# Designing a minibinder for a tubulin/FtsZ GTPase domain

The target is a Tubulin/FtsZ GTPase domain-containing protein from Arcobacteraceae.

Target sequence: MKKVTIIGLGGAGINFLNYLRKKELKNLDLKLLPIEDENIDKNLIEKEIIKDSKVFVVFGVGSNIEKYLLLSDILNQLNLISSYIVLKPFSFEAKTKLQQFENIVEKFKDKSLKIIENDIIQSLGDNLSIKDGFENIDNEIFEFIKLELSKS

Starting binder sequence: SEEELAERLREHFREWVRENPDANVSTLFAPGNVLYAIIQDGGLSDGSDRTYEKGVERIQAAIEKAQR

The two are predicted to dock like this:
């Protein structure tokens, strides 16, 4: 049985975990670990994470990037194979937020980083609710995780 | 500062989105021109205490227009 930990970091990441709790994932030893921006602590993560699990980290950009780097350092110190999934901010958001996104891409270029763009909501059609739009983004994340898990 | 003002307005819009999950997805893009004008043109750069209130009014007007 595959051991998997999915970390939802910050608001967008935690919202994804809430989406995921409604899904049924079979044949997994699965931990969903919500982490608020201010609560990144190595001892807590080591205590809560499934030992030797494959780790996925889901996050949006809206906080300083130092928390993402701190988490990646902690996971590296724990010798955990980690994949990172970042939500690219909407194209209408602040220039500084888009710059933070670009900084994340550069800092994570030697890591497994999947980019999912919030702007895909624009291509989904005219008669979608906001709720359905964000569920489609969450489904994109879920499909990526399933694909990555199928590779082993 | 302009960045603090923009973030307060973004937070207002995030709350609106949270409270209106059934609204049309087009409303997500409604405040873009308002936020762009505030940040890029310095339209609220004179530092008025009521600048936040004007930004909220403009965001709400843009949302209402997008729902039509």
């Amino acid at each position: 049985m595959k051991k998997v930990t999915i970390i939802g970091l910050g608001g967008a990441g935690i919202n994804f975990l809430n989406y995921l709790r409604k899904k049924e994932l079979k044949n997994l030893d699965l931990k969903l670990l919500p982490i608020e921006d201010e609560n990144i602590d190595k001892n807590l993560i080591e205590k809560e994470i499934i030992k030797d699990s494959k780790v996925f980290v889901v996050f949006g950009v809206g906080s300083n990037i130092e928390k993402y780097l701190l988490l990646s350092d902690i996971l590296n110190q724990l010798n955990l194979i980690s994949s990172y999934i970042v939500l690219k901010p909407f194209s209408f958001e602040a220039k500084t937020k888009l710059q933070q996104f670009e900084n994340i891409v550069e800092k994570f270029k030697d890591k497994s980083l999947k980019i999912i763009e919030n702007d895909i909501i624009q291509s989904l059609g005219d008669n979608l609710s906001i709720k359905d739009g964000f569920e489609n983004i969450d489904n994109e994340i879920f499909e990526f995780i399933k694909l990555e898990l199928s590779k082993s | 500062s302009e960045e603090e003002l923009a973030e307060r307005l973004r937070e207002h819009f995030r709350e609106w989105v949270r409270e209106n999950p059934d609204a049309n997805v087009s409303t997500l893009f409604a405040p873009g021109n308002v936020l762009y004008a505030i940040i890029q043109d310095g339209g609220l750069s004179d530092g008025s205490d009521r600048t936040y209130e004007k930004g909220v009014e403009r965001i709400q007007a843009a949302i209402e227009k997008a729902q039509r």

All structures and binding outcomes here are computed predictions, not measurements.

1. What happens when the starting binder takes V17I in helix 1, N24Y in the following loop and V25M in helix 2? The variant ranks worse. All three side chains grow, but neither version settles into a reliable position on the target, so contacts cannot explain the difference. The starting sequence remains the working design.

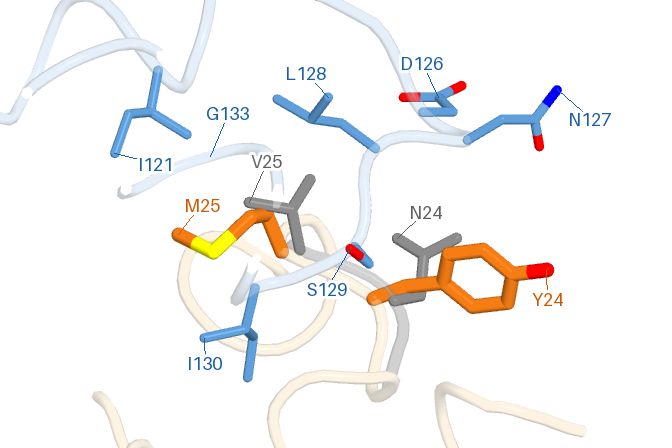
Binder changes V25M and N24Y with target I121 and D126 to I130, showing old side chains in gray, new ones in orange and target residues in blue. The close-ups each come from a single predicted structure, whose polar contacts are dashed; the discussion ignores those that don't recur across predictions.

2. How does Y36K, in helix 2, affect the working design? Predicted binding is stronger, and the change is kept. The binder now has a credible placement, in which K36 hydrogen-bonds to the backbone of target S91 and rests against target F92. Lysine plausibly suits this spot because its hydrocarbon stem can lie along an aromatic ring while its amino group reaches a backbone oxygen.

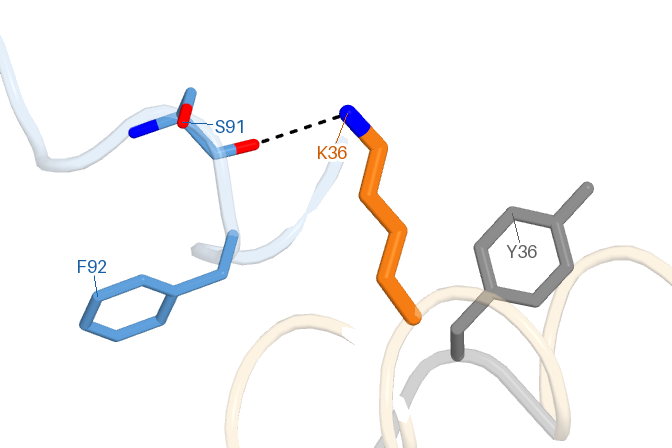
Binder change Y36K with target S91 and F92.

3. What follows from N20M and N24T in the loop, together with V25Y in helix 2? Predicted affinity falls sharply, and all three are dropped. In the working design, N20 grazes target I130 and N24 hydrogen-bonds to the backbone of target D126. Binder V25 nestles against target I121 and L128 and shares a backbone hydrogen bond with L128. The variant has no dependable placement. A tyrosine may be too bulky for the valine's site, but this round cannot single out a cause.

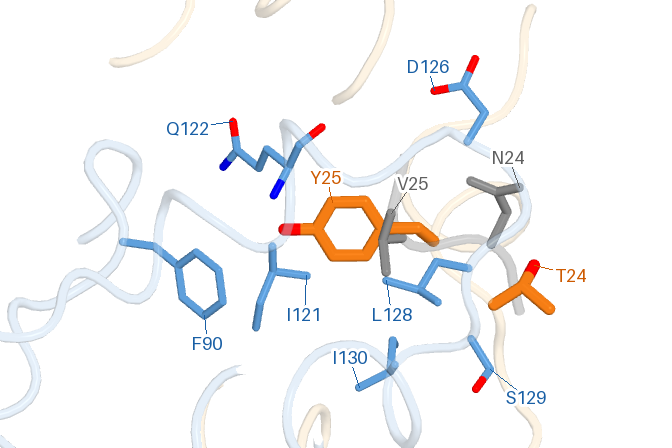
Binder changes V25Y and N24T with target residues including I121, D126, L128 and I130.

4. What does L28N do in helix 2? The variant is predicted to bind much more weakly and is set aside. Binder L28 lies against target F90 and F92, and with asparagine there the model no longer places the binder with any certainty. Asparagine is similar in size but polar, and the likely problem is that these rings offer its amide no good hydrogen-bond partner.

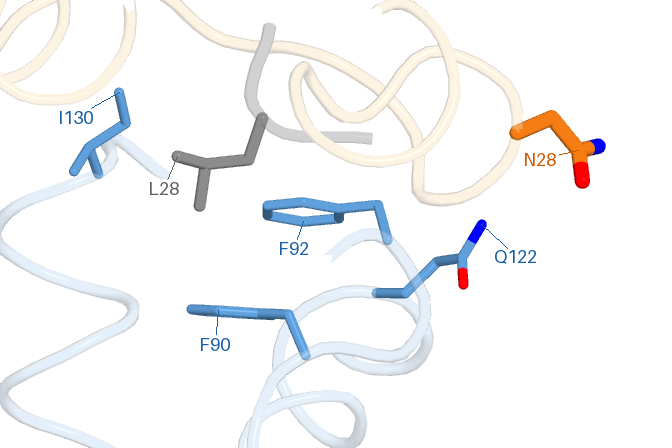
Binder change L28N, laid onto the earlier design's pose, with target F90, F92, Q122 and I130.

5. And what about L28M at the same position? Predicted affinity is about unchanged, so leucine stays. Methionine keeps the contacts with target F90 and F92 and also reaches I130 and F134. Binder W16 gains contact with target I130, while binder R10 and F29 lose touch with target A94 and D119, respectively. Taken with round 4, this suggests that the site needs a hydrophobic side chain but accepts different shapes.

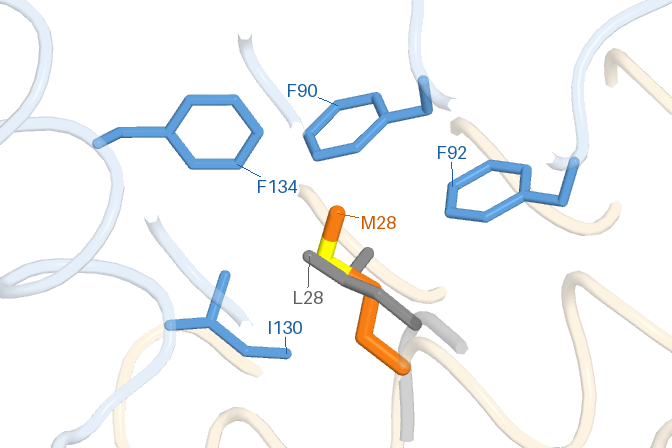
Binder change L28M with target F90, F92, I130 and F134.

6. How does the binder respond to S26R in helix 2? Predicted affinity rises substantially, and R26 joins the working design. The short serine has no lasting contact with the target, whereas arginine hydrogen-bonds to the backbone of target D126. Its length and hydrogen-donating tip probably let it fasten a loop that serine cannot reach. The modelled bond is to the backbone, so it is not a salt bridge with the aspartate side chain.

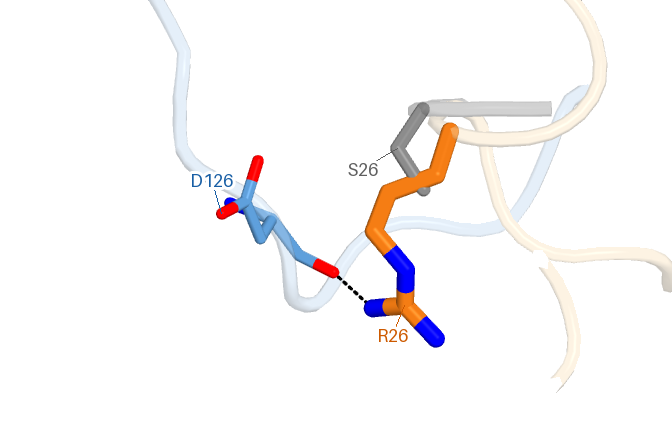
Binder change S26R with target D126.

7. What is the effect of F29Y, which adds a hydroxyl to a ring in helix 2? The design ranks worse, and the change is not kept. F29 contacts target F90, F92, D119, I121 and Q122. Tyrosine hydrogen-bonds to D119 but leaves F90. Elsewhere, binder W16 and V25 gain contact with target I130 and binder N33 with target F92, while binder F13 loses F92, V17 loses I130 and R26 loses its bond to D126. In this setting, the new hydrogen bond may not repay the rearrangement around it.

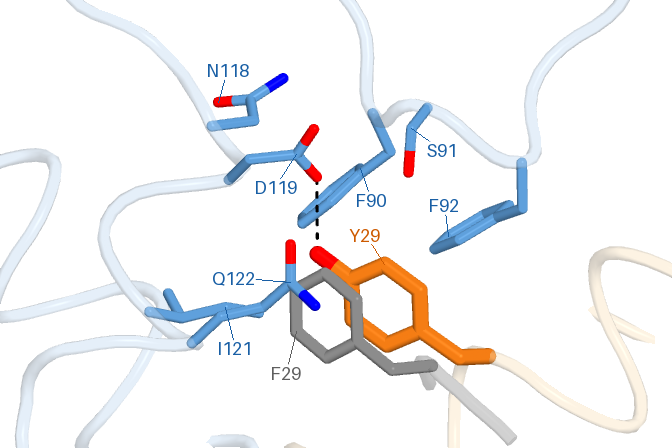
Binder change F29Y with target residues including F90, F92, D119, I121 and Q122.

8. What comes of N24P, in the loop just before helix 2? The variant ranks about the same and is not adopted. Asparagine's hydrogen bond to the target D126 backbone gives way to proline resting against target N127, and binder F13 loses contact with target F92. That bond therefore looks dispensable, perhaps because proline compensates by stiffening the loop.

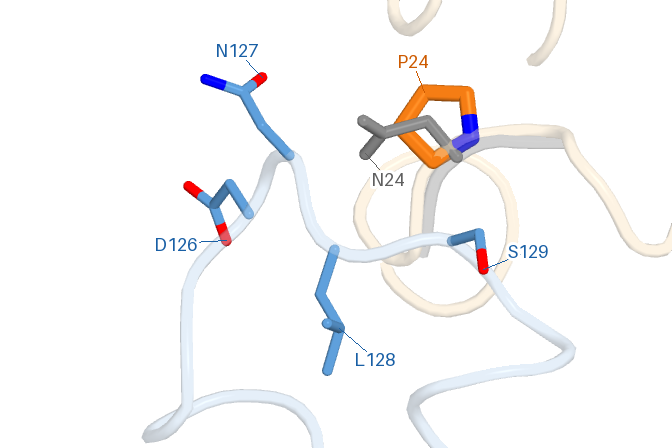
Binder change N24P with target D126, N127, L128 and S129.

9. How do the loop changes N24L and G43A fare alongside F29Y? Predicted binding is weaker, and the working design stands. L24 trades the bond to target D126 for contact with N127. Y29 again hydrogen-bonds to target D119, this time keeping F90 but leaving I121. Position 43 stays clear of the target. As in round 7, binder F13 loses target F92 and R26 loses its bond to D126, a possible shared cause, though the three changes cannot be weighed separately.

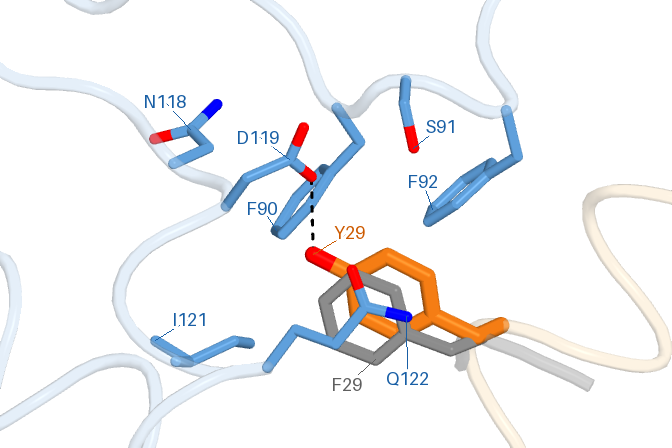
Binder change F29Y with target residues including F90, F92, D119 and Q122.

10. What if F29Y comes with P31G and I39V, all in helix 2? This variant is predicted to bind more tightly, and all three changes are carried forward. Y29 hydrogen-bonds to target D119 while retaining F90, F92, I121 and Q122, and binder R26 keeps its bond. Binder W16 gains contact with target I130 as V17 loses it, and binder Q40 meets target K95. Positions 31 and 39 have no persistent target contact before or after. Replacing a rigid proline or trimming an isoleucine might let the helix seat differently, but the gain belongs to the combination.

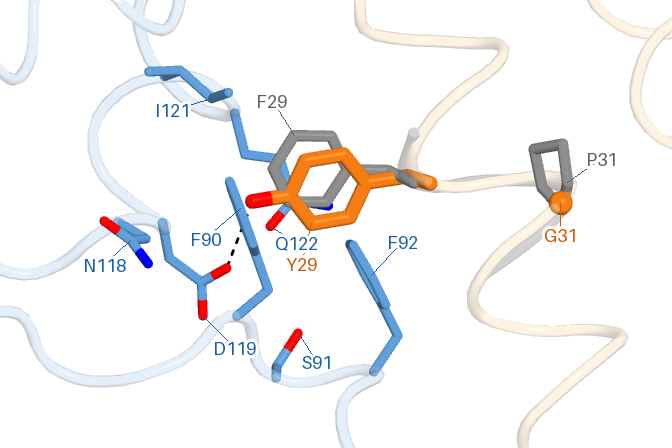
Binder changes F29Y and P31G with target residues including F90, F92, D119, I121 and Q122.

11. Where do N24L in the loop and G32Q in helix 2 lead? The design ranks far worse, and both are discarded. Beforehand, N24 bonds to the target D126 backbone and G32 just brushes target F92. Afterward, the binder's placement is uncertain. Since the round 9 variant stayed in place with L24, crowding of F92 by the glutamine is a reasonable suspicion, although G32Q is never tested alone.

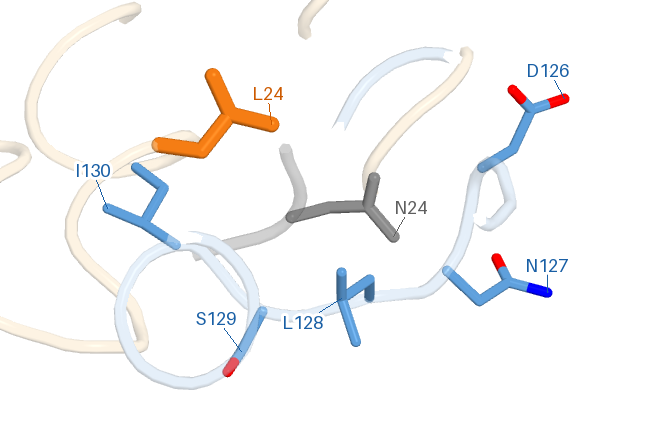
Binder change N24L, laid onto the earlier design's pose, with target D126 to I130.

12. Does N33M, in helix 2, alter the prediction? Predicted binding holds roughly steady, and N33 is retained. Asparagine only skims target F92, while methionine makes fuller contact with it, as suits a nonpolar side chain beside a ring. Binder Q40 loses contact with target K95, however, which may offset any benefit.

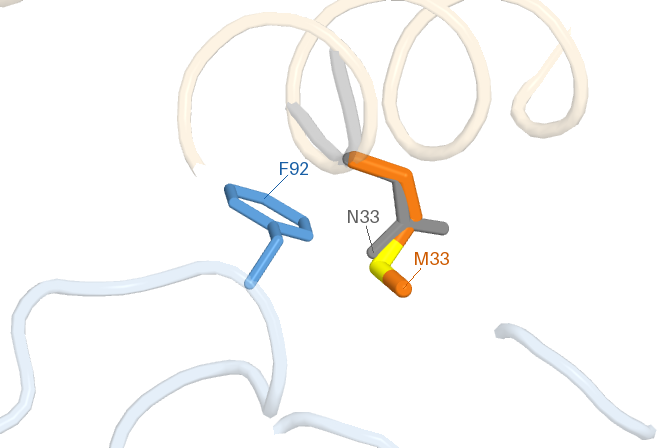
Binder change N33M with target F92.

13. What happens when N24P and L28M are made together? Predicted affinity rises, and both enter the working design. P24 gives up the bond to the target D126 backbone and only lightly touches D126, L128, S129 and I130. M28 meets target F90, F92 and I130, just as L28 does by this stage. These contacts do not explain the gain. Each change was neutral alone in an earlier design, so the benefit may depend on their pairing or on the changes adopted since.

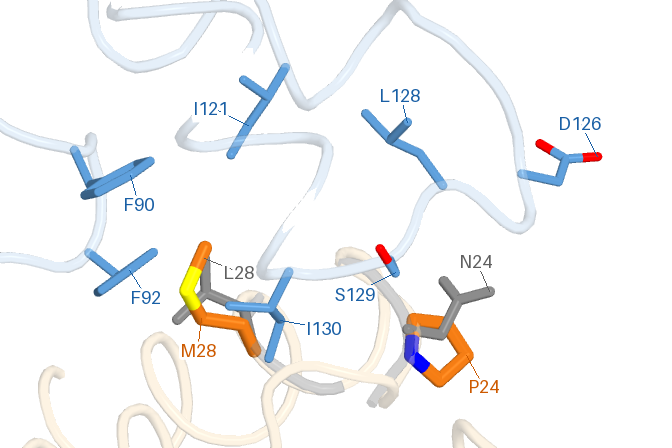
Binder changes L28M and N24P with target residues including F90, F92, D126, L128 and I130.

14. What do S45A, in a loop, and Y52L, in helix 3, contribute? The ranking barely moves, and neither is kept. Both changes remove a hydroxyl, and the second also removes an aromatic ring, but neither position engages the target in either version.

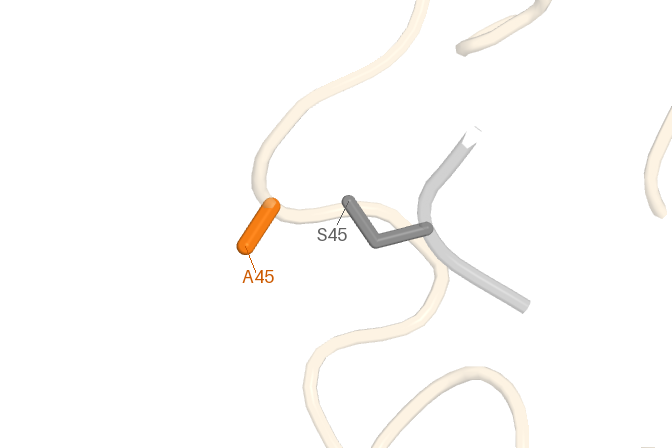
Binder change S45A, with the old binder laid onto the new pose and no target residue close enough to draw.

15. How does K54R in helix 3 compare? Predicted affinity stays about level, so lysine remains. The swap preserves a positive charge, and neither side chain finds a regular partner on the target. Unlike at position 26, arginine adds no bond across the interface.

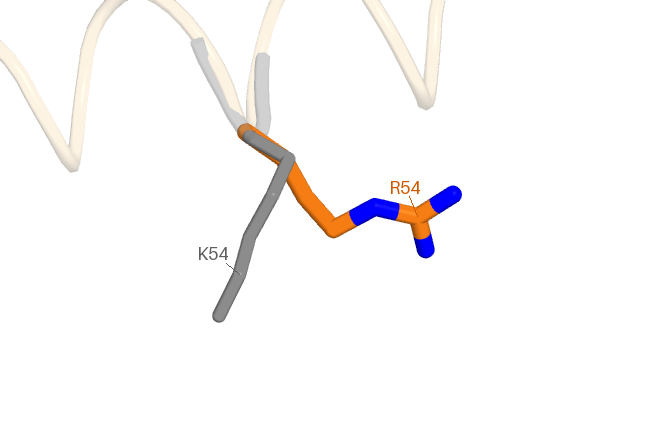
Binder change K54R, with no target residue close enough to draw.

16. What results from Y29F and V39I, which restore two original residues in helix 2? Predicted binding is much the same, and the working design keeps Y29 and V39. Phenylalanine gives up the hydrogen bond to target D119 but still touches F90, F92, D119 and Q122, and adds I121. Position 39 remains out of contact. The ring thus seems more important than its hydroxyl. The result also hints that P31G mattered in round 10, without isolating it.

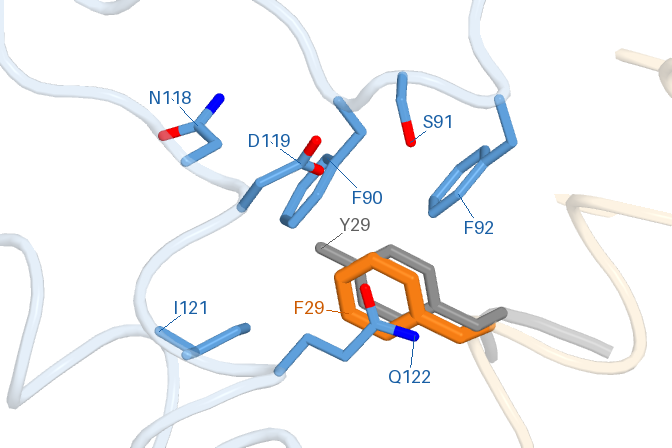
Binder change Y29F with target residues including F90, F92, D119, I121 and Q122.

17. What is the result of T27A in helix 2? The variant ranks about level with the working design and is left aside. Although position 27 lies between the interface residues R26 and M28, neither threonine nor alanine holds a contact with the target, presumably because the turn of the helix points them elsewhere.

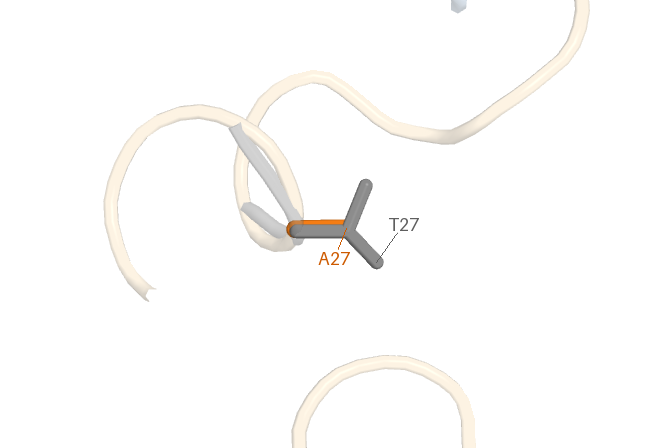
Binder change T27A, with no target residue close enough to draw.

18. How does H12R in helix 1 fare? Predicted affinity shows no real change, and histidine stays. Arginine is longer and more consistently charged, but like histidine it forms no sustained contact with the target here.

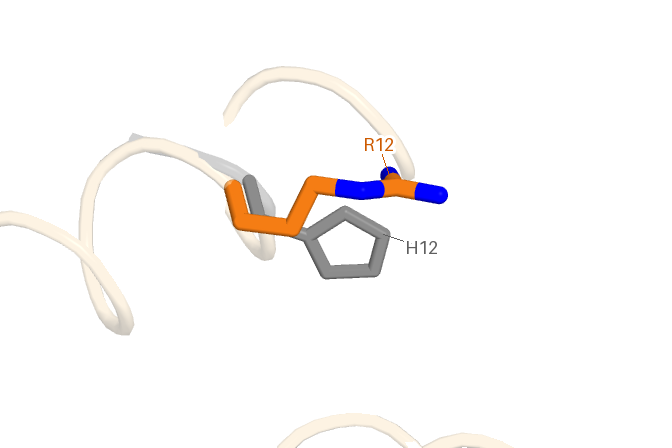
Binder change H12R, with no target residue close enough to draw.

The best design overall is the one from round 13, carrying N24P, S26R, L28M, F29Y, P31G, Y36K and I39V. It ranks far better than the start and has a confidently predicted interface.

Final binder sequence: SEEELAERLREHFREWVRENPDAPVRTMYAGGNVLKAIVQDGGLSDGSDRTYEKGVERIQAAIEKAQR

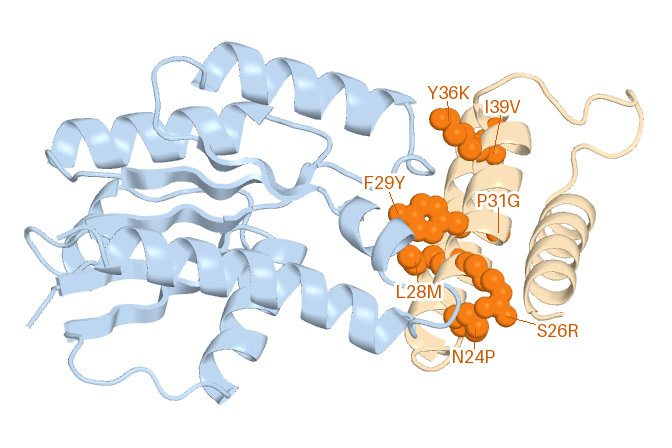
The whole final complex, with the target pale blue, the binder pale orange and side chains that differ from the start as orange spheres.

For this target, the predictions favor a binder that covers the hydrophobic surface formed by target F90, F92, I121, L128 and I130, mainly with helix 2. Binder position 28 suits leucine or methionine, and position 29 an aromatic ring, with tyrosine's bond to target D119 apparently optional. The compact V25 fits against target I121 and L128. From helix 1, F13 and W16 cover target F92 and I130, while Q40 in helix 2 lies against target A94 and K95.

Around this surface, the predictions favor long, positively charged side chains that can reach the target's backbone. Binder K36 bonds to the S91 backbone, and R26 bonds to the D126 backbone and, in the final model, to N127. The binder's own backbone also contributes, with P21 pairing with target I130 and K131, A23 with I130, and V25 with L128. Proline at 24 and glycine at 31 belong to favored combinations, though neither has a demonstrated benefit alone.

The clearest thing to avoid is a polar residue such as asparagine at binder position 28. Extra bulk at 25 or 32 is also suspect, on the weaker evidence of combined changes, as is any rearrangement that costs R26 its bond. The changes tried away from the interface, at 12, 27, 45, 52 and 54, leave predicted binding essentially where it was.